The target is a reverse transcriptase RNase H-like domain-containing protein from Austropuccinia psidii MF-1.

Target sequence: MTVDKVKTIESFRQALTTDPLLLMPDFKLTFKLYIDASGDGLCAALHQVQIINDKPVEGPICFISRKIKPTEARYGASQMEVLCIVWALEKLNYFLERCVVELITDFTAVKSLLNMKKPNRHMLRWQIAIQEYRGNVTIVHKDRNIHKNSAGLSR

Starting minibinder sequence: GLREYTLEELQEIARQARSDEAFDARYEGKPARVRIERIESRSSPLAELTIDQVGDDVSEKMIFAVRN

This is the structural model for those sequences.
Amino acid sequence: MTVDKVKTIESFRQALTTDPLLLMPDFKLTFKLYIDASGDGLCAALHQVQIINDKPVEGPICFISRKIKPTEARYGASQMEVLCIVWALEKLNYFLERCVVELITDFTAVKSLLNMKKPNRHMLRWQIAIQEYRGNVTIVHKDRNIHKNSAGLSR
Amino acid sequence: GLREYTLEELQEIARQARSDEAFDARYEGKPARVRIERIESRSSPLAELTIDQVGDDVSEKMIFAVRN
């Protein structure tokens, strides 16, 4: 029995093939970027709300994932969340570089990084990377009581 | 020698691919195996891009809709 992170990716693929409504991006509209980091992997889902048949419809644009590197296995939950954010912003730059982005994530983790007084080289790089998107990124706190599991990661 | 690709180049190759492809490449300065898979879906075809970097046991994936 194999329990590595490859199975998480296959679960996304299977969900898409059974109920696959992915939207084509509209680069004039705001993107929503959902972050989901764990000790075993980084995942992100890019969504938009588009007007379809005169109604707003939120749907996914794309999904990305990767395995944790051995050097990253020691990170705490906040560091893992921030790592996932920086990774996702960099990998999705094609979609995001000139667009407004709502970043749906654990705001406490991001705030903790931005307020760190003595960042090491890795954390400083992360602060700089996030700052490069500051003008067009709005951070939205993930609220599990209101927020259905609508990020597309569980589909 | 293997050719170095940026992520943007690989994404564009995946967007334009008409069938499944696989090839060896360099990515972020390391050897990698690139796989592109077309997935049929009800609304539009999907592309899955997988980049497996040799030596680091790193596998990155991206799934997105492509033009019909």
């Amino acid at each position: 029995m194999t329990v590595d992170k490859v199975k998480t990716i296959e679960s996304f693929r299977q969900a898409l093939t059974t109920d696959p409504l992915l939207l084509m991006p509209d680069f004039k509209l705001t993107f929503k970027l959902y972050i989901d980091a764990s000790g075993d992997g980084l995942c992100a889902a890019l969504h938009q709300v588009q007007i379809i048949n005169d109604k707003p419809v939120e749907g996914p644009i794309c999904f990305i994932s990767r395995k944790i590197k051995p050097t990253e296995a020691r990170y705490g939950a906040s560091q893992m969340e921030v790592l996932c954010i920086v990774w996702a912003l960099e990998k999705l730059n094609y979609f995001l570089e000139r667009c407004v982005v709502e970043l749906i994530t654990d705001f406490t983790a991001v705030k903790s990084l931005l307020n760190m007084k003595k960042p090491n080289r890795h954390m400083l790089r992360w602060q700089i990377a996030i700052q490069e998107y500051r003008g067009n990124v709005t951070i939205v706190h993930k609220d599990r009581n209101i927020h259905k599991n609508s990020a597309g990661l569980s589909r | 020698g293997l050719r170095e690709y940026t992520l943007e180049e690989l994404q564009e190759i995946a967007r334009q691919a008409r069938s499944d492809e696989a090839f060896d490449a360099r990515y972020e300065g390391k050897p990698a195996r690139v796989r592109i898979e077309r997935i049929e879906s009800r609304s539009s075809p999907l592309a899955e891009l997988t980049i497996d970097q040799v030596g680091d046991d790193v596998s990155e994936k991206m799934i997105f809709a492509v033009r019909n």

All structures and binding effects described here are computed, and none has been measured.

Round 1 tries I63N. Ile63 lies in the binder's fourth strand, where its backbone hydrogen-bonds to that of target Phe63. Predicted binding is weaker, and the starting design remains the baseline. Asn63 keeps the backbone bond, so the cost probably comes from the side chain: a polar amide is a poor substitute for hydrocarbon near target Leu16, Leu22 and Phe63.

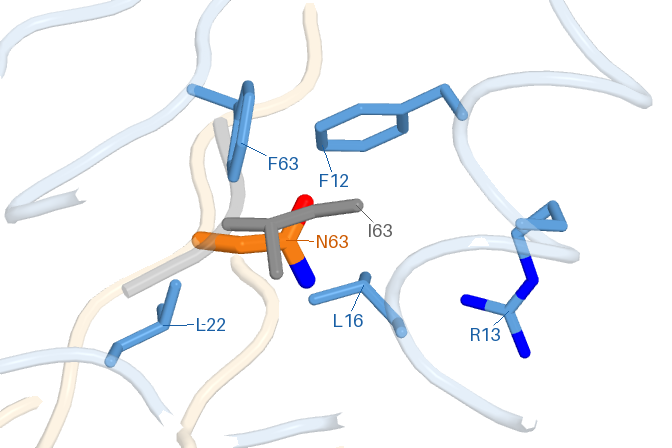
I63N, with the old side chain in gray, the new one in orange, and target Phe12, Arg13, Leu16, Leu22 and Phe63 in blue. Only one of the repeated predictions is pictured each time, with dashes for its possible hydrogen bonds; the text goes by what most predictions agree on, which may be fewer bonds.

Round 2 makes S59E in the same strand, where Ser59 only grazes target Ser65, Arg66 and Lys67. Predicted binding is essentially unchanged, and serine stays. Glu59 forms a backbone hydrogen bond with target Lys67, but no salt bridge appears. Such a bond needs no particular side chain, which may be why the added charge brings no benefit.

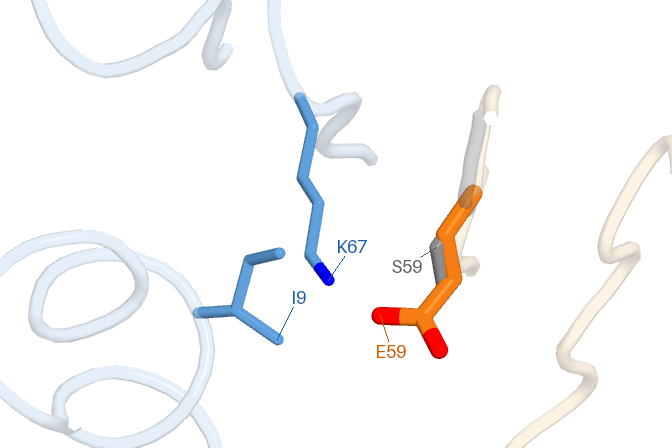
S59E, shown with target Ile9 and Lys67.

Round 3 tests E60Y at the next position. Binder Glu60 rests against target Arg66 and forms a salt bridge with target Lys91. The mutation weakens predicted binding and is dropped. Tyr60 lies against target Ile64, Trp87 and Lys91, but a neutral ring cannot replace the ion pair. Charge pairing appears to be worth more here than added aromatic surface.

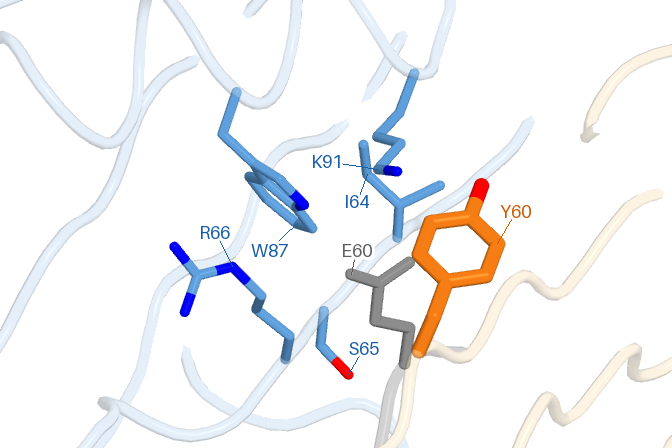
E60Y among target Ile64, Ser65, Arg66, Trp87 and Lys91.

In round 4, R67I changes a loop residue near the binder's C-terminus, an arginine in marginal contact with target Met24. Predicted binding comes out weaker, so the baseline stands. Ile67 does settle against Met24, a reasonable nonpolar pairing, and the contacts leave the loss unexplained.

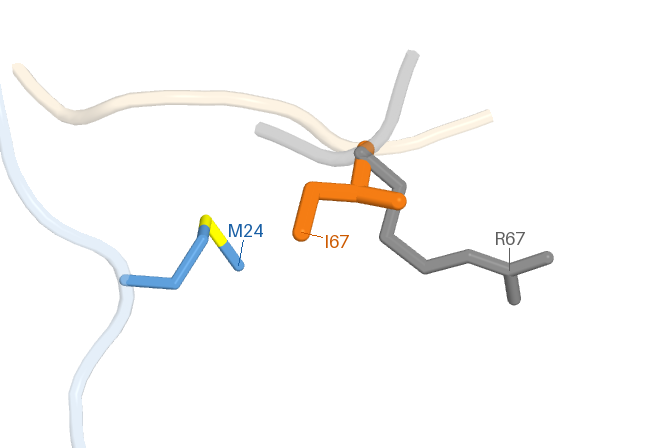
R67I beside target Met24.

Round 5 returns to the fourth strand with F64L, replacing a ring that sits against target Cys62. The result is weaker predicted binding, and phenylalanine is retained. Leu64 merely brushes target Leu22 and Cys62. Both side chains are hydrophobic, so the difference probably lies in size and shape, with leucine unable to cover the surface that the flat ring reaches.

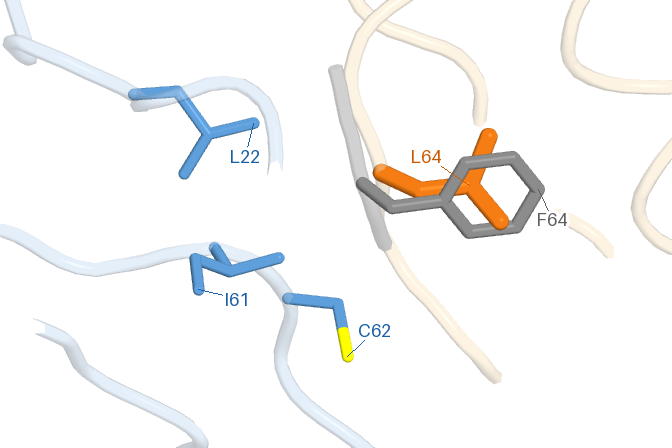
F64L with target Leu22, Ile61 and Cys62.

Round 6 introduces Q11F in the binder's first helix, where Gln11 makes only glancing contact with target Lys91 and Tyr94. Predicted binding is stronger, and this design becomes the baseline. Phe11 packs against target Tyr94 and Phe95, while binder Glu12 gains a hydrogen bond to Tyr94. The likely explanation is that the new ring buries an aromatic patch on the target helix that the flexible, polar glutamine leaves largely uncovered.

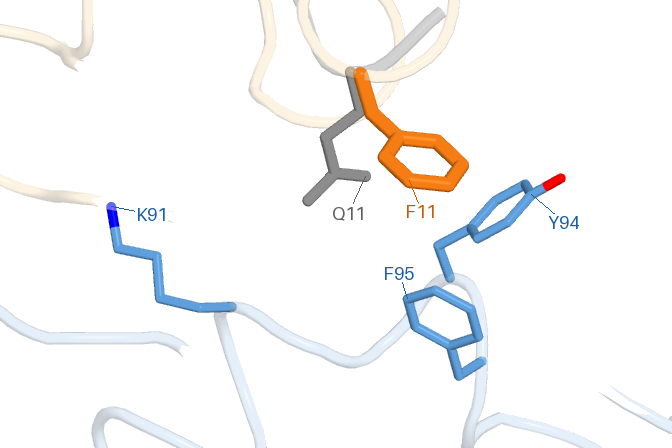
Q11F alongside target Lys91, Tyr94 and Phe95.

Round 7 applies P45S to a binder loop, at a proline that has no persistent contact with the target. There is no appreciable change in predicted binding, and the mutation is not kept. Ser45 also lacks a steady partner. Neighboring Ser44 gains a hydrogen bond to the backbone of target Pro20, but this may do little more than replace a bond to water.

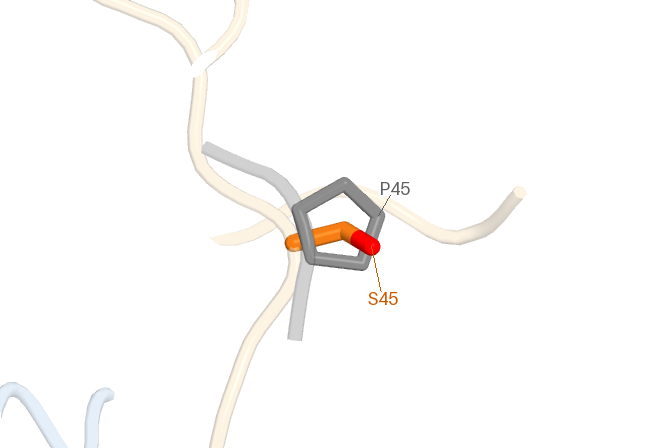
P45S, with no target residue near enough to be drawn.

Round 8 examines I63L. In the present baseline, binder Ile63 leans on target Leu16 as well as pairing with the backbone of target Phe63. Predicted binding stays about level, and isoleucine remains. Leu63 preserves both interactions and adds packing against Phe63. Set beside the asparagine result, this suggests that nonpolar character matters more at this position than where the side chain branches.

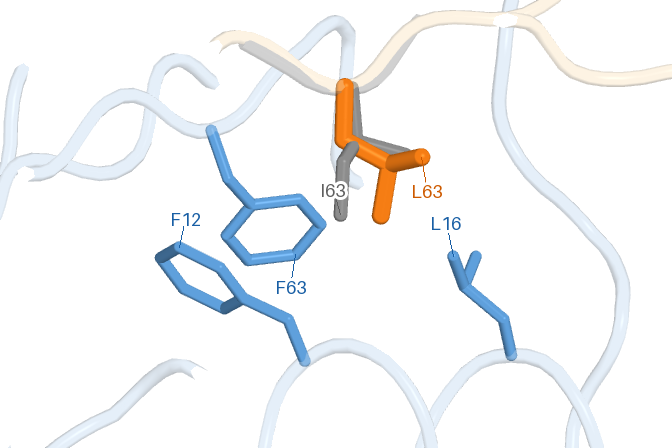
I63L with target Phe12, Leu16 and Phe63.

Round 9 makes L46I in the binder's third strand, where Leu46 lies against target Pro20 and Leu22. Predicted binding strengthens, and Ile46 joins Phe11 in the baseline. The isoleucine only skims target Leu16 and Leu22, and a backbone hydrogen bond that the preceding baseline makes between binder Ser59 and target Lys67 disappears. The contacts therefore do not account for the gain. One possibility is that isoleucine, whose branching close to the backbone favors extended conformations, steadies the strand.

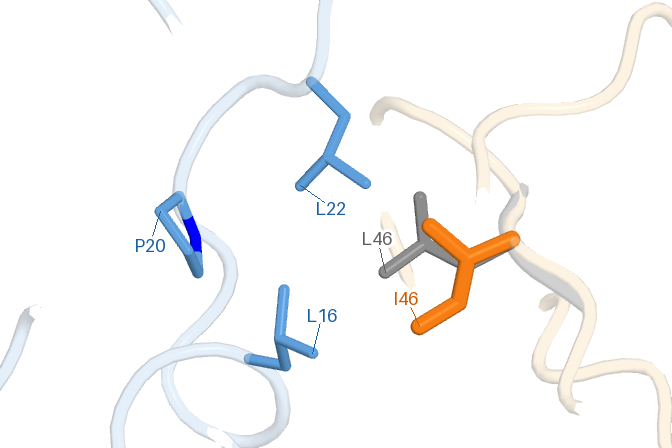
L46I near target Leu16, Pro20 and Leu22.

Round 10 combines R42E+K61Q+I63N. In a binder loop, Arg42 hydrogen-bonds to the backbone of target Leu16. In the fourth strand, Lys61 pairs with the backbone of target Ser65 and sits near the like-charged target Arg13, while Ile63 meets target Leu16 and Phe63. Predicted binding is much weaker, and all three mutations are discarded. Glu42 has no lasting target contact, and binder Met62 loses its packing against target Phe95. Gln61 and Asn63 keep their backbone bonds, and Asn63 still touches Leu16. Any relief of repulsion at position 61 seems to be outweighed, though this round cannot divide the loss among the mutations.

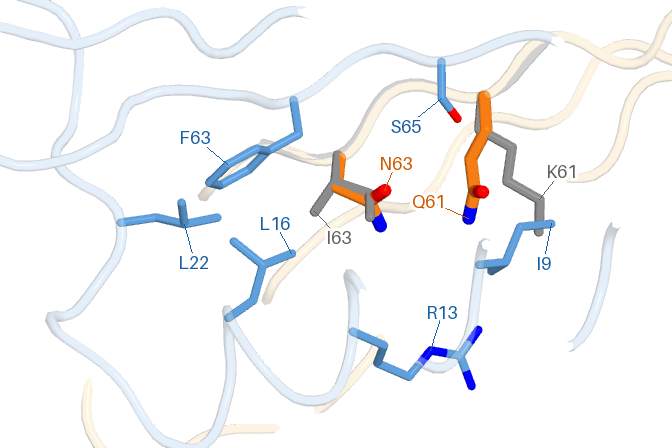
I63N and K61Q with target Ile9, Arg13, Leu16, Leu22, Phe63 and Ser65.

Round 11 takes I63N alone, again replacing the isoleucine that touches target Leu16 and bonds to the backbone of target Phe63. Predicted binding is far weaker, and the baseline is unchanged. The backbone bond survives, but the Leu16 packing is gone and binder Met62 again loses its hold on target Phe95. This mutation is thus sufficient for a large loss without its partners from round 10. A nonpolar side chain here probably helps to seat the adjoining stretch of strand.

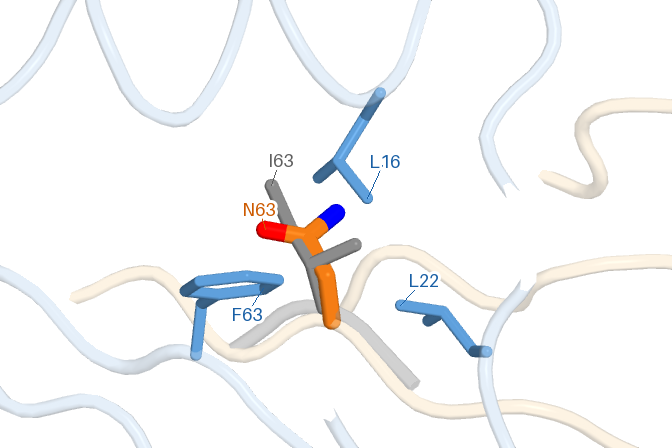
I63N with target Leu16, Leu22 and Phe63.

Round 12 places E48P in the third strand, where binder Glu48 forms a salt bridge with target Arg13. Predicted binding weakens sharply, and the mutation is rejected. Pro48 makes only faint contact with target Leu16, the binder shifts on the target, and its Met62 no longer packs against target Phe95. Besides removing a charge, proline restricts the backbone and lacks the amide hydrogen used in sheet pairing, so a distorted strand is a plausible cause.

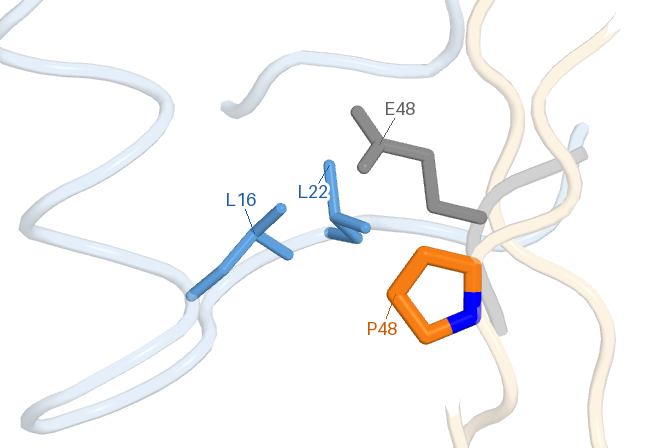
E48P with target Leu16 and Leu22, the old binder superimposed on the new pose.

Round 13 tests F11Q, exchanging the helix residue that lies against target Tyr94 and Phe95 for the original glutamine. Predicted binding is weaker, so Phe11 stays. Gln11 scarcely reaches target Lys91 and Tyr94. Elsewhere, binder Ile39 gains contact with target Arg13 and binder Ser59 recovers its backbone bond to target Lys67, while binder Ile63 parts from target Leu16. The reversal agrees with round 6 and supports aromatic packing as the source of that gain.

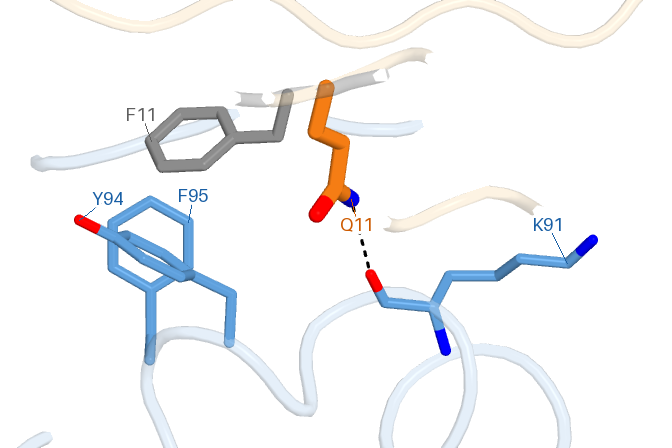
F11Q alongside target Lys91, Tyr94 and Phe95.

Round 14 reverses a charge with E28R, at a binder loop glutamate that forms a salt bridge with target Lys91. Much weaker predicted binding follows, and the baseline holds. Arg28 finds a salt bridge with target Glu90, and binder Ile46 packs against target Leu16, but the new positive charge lies close to Lys91. Turning attraction into repulsion there probably costs more than the new contacts return.

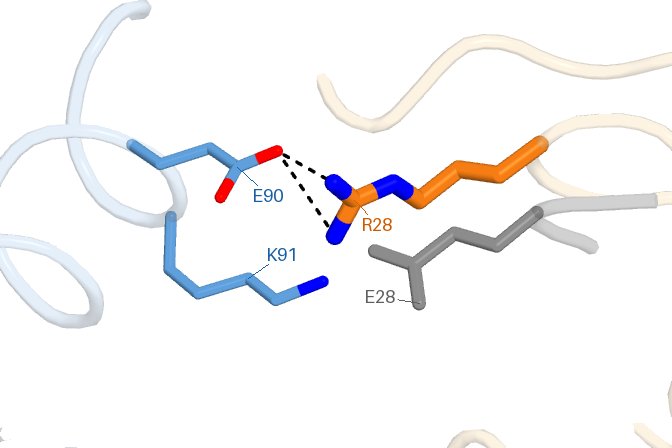
E28R with target Glu90 and Lys91.

Round 15 brings together E28K+I63F+F64Y. In the baseline, binder Glu28 pairs with target Lys91, binder Ile63 engages target Leu16 and Phe63, and binder Phe64 lightly touches target Leu22, Ile61 and Cys62. Predicted binding is far weaker, and none of the mutations is carried forward. The binder cannot be placed reliably on the target, so its new contacts are unknown. Lys28 may repeat the repulsion suspected for arginine, and the larger side chains may crowd the strand, but their effects cannot be separated.

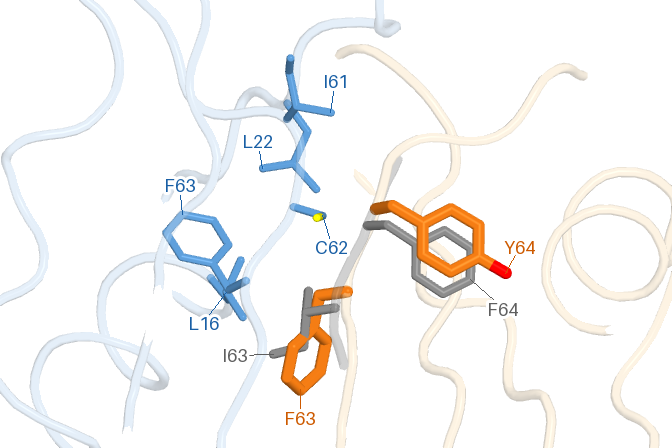
I63F and F64Y with target Leu16, Leu22, Ile61, Cys62 and Phe63.

Round 16 combines L7F+E28D+E48D. Leu7, in the binder's first helix, rests on target Lys91, while binder Glu28 and Glu48 form salt bridges with target Lys91 and Arg13, respectively. Predicted binding is stronger, and all three mutations enter the baseline. Phe7 still lies against Lys91, but both salt bridges are lost: Asp28 just reaches target Lys69, and Asp48 has no stable target contact. On target Tyr94, packing by binder Arg15 replaces that by Glu8. In a binder loop, Ser41 gains a hydrogen bond to the backbone of target Pro20, and Ser44 meets target Met24. These adjustments may underlie the gain, though no single mutation can be credited. The missing salt bridges suggest that rounds 12 and 14 suffer more from the residues introduced than from the ion pairs removed.

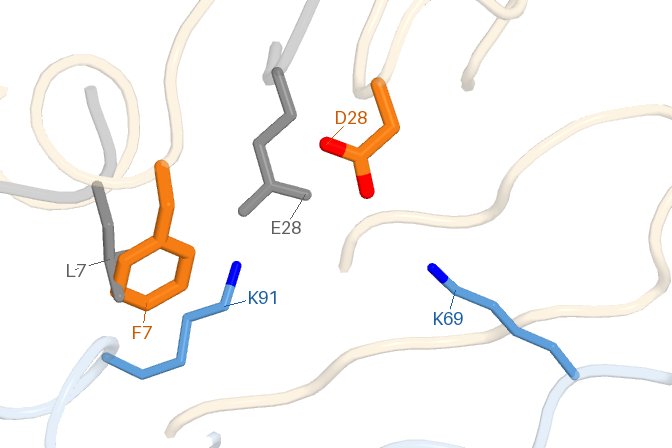
L7F and E28D with target Lys69 and Lys91.

The best design overall is that of round 16, which carries L7F+Q11F+E28D+L46I+E48D. Its predicted binding is much stronger than that of the starting design, and its interface is modelled with confidence.

Final sequence: GLREYTFEELFEIARQARSDEAFDARYDGKPARVRIERIESRSSPIADLTIDQVGDDVSEKMIFAVRN

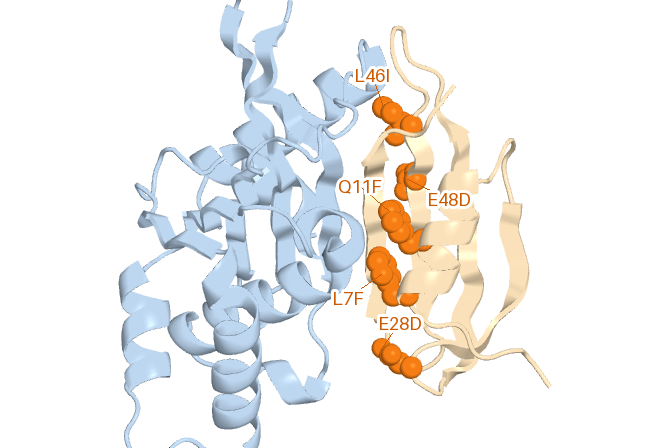
The whole final complex, with the target in pale blue, the binder in pale orange, and the side chains that differ from the start as orange spheres.

The predictions favor a binder whose fourth strand pairs with a target strand, the backbones of binder Ser59, Lys61 and Ile63 bonding to target Lys67, Ser65 and Phe63. Along this binder strand, position 63 suits isoleucine or leucine, position 64 prefers phenylalanine to leucine against target Cys62, and position 60 prefers glutamate to tyrosine. In the final model, Glu60 pairs with target Lys91 and hydrogen-bonds to target Trp87. Binder Met62 covers target Cys62, Ile64 and Phe95, and binder Ala65 meets target Leu22 and Met24, though neither position is varied.

Around this strand, the predictions favor phenylalanine at binder position 11 against target Tyr94 and Phe95, and isoleucine at binder position 46, which in the final model lies on target Pro20 and Leu22. Binder Phe7, Asp28 and Asp48 are supported only as a set. Salt bridges from binder Arg42 to target Asp19 and from binder Asp57 to target Lys67 add loop contacts of untested individual worth. The changes to avoid most, as far as the predictions show, are asparagine at binder position 63, proline in the strand at position 48, and a positive charge at position 28 beside target Lys91.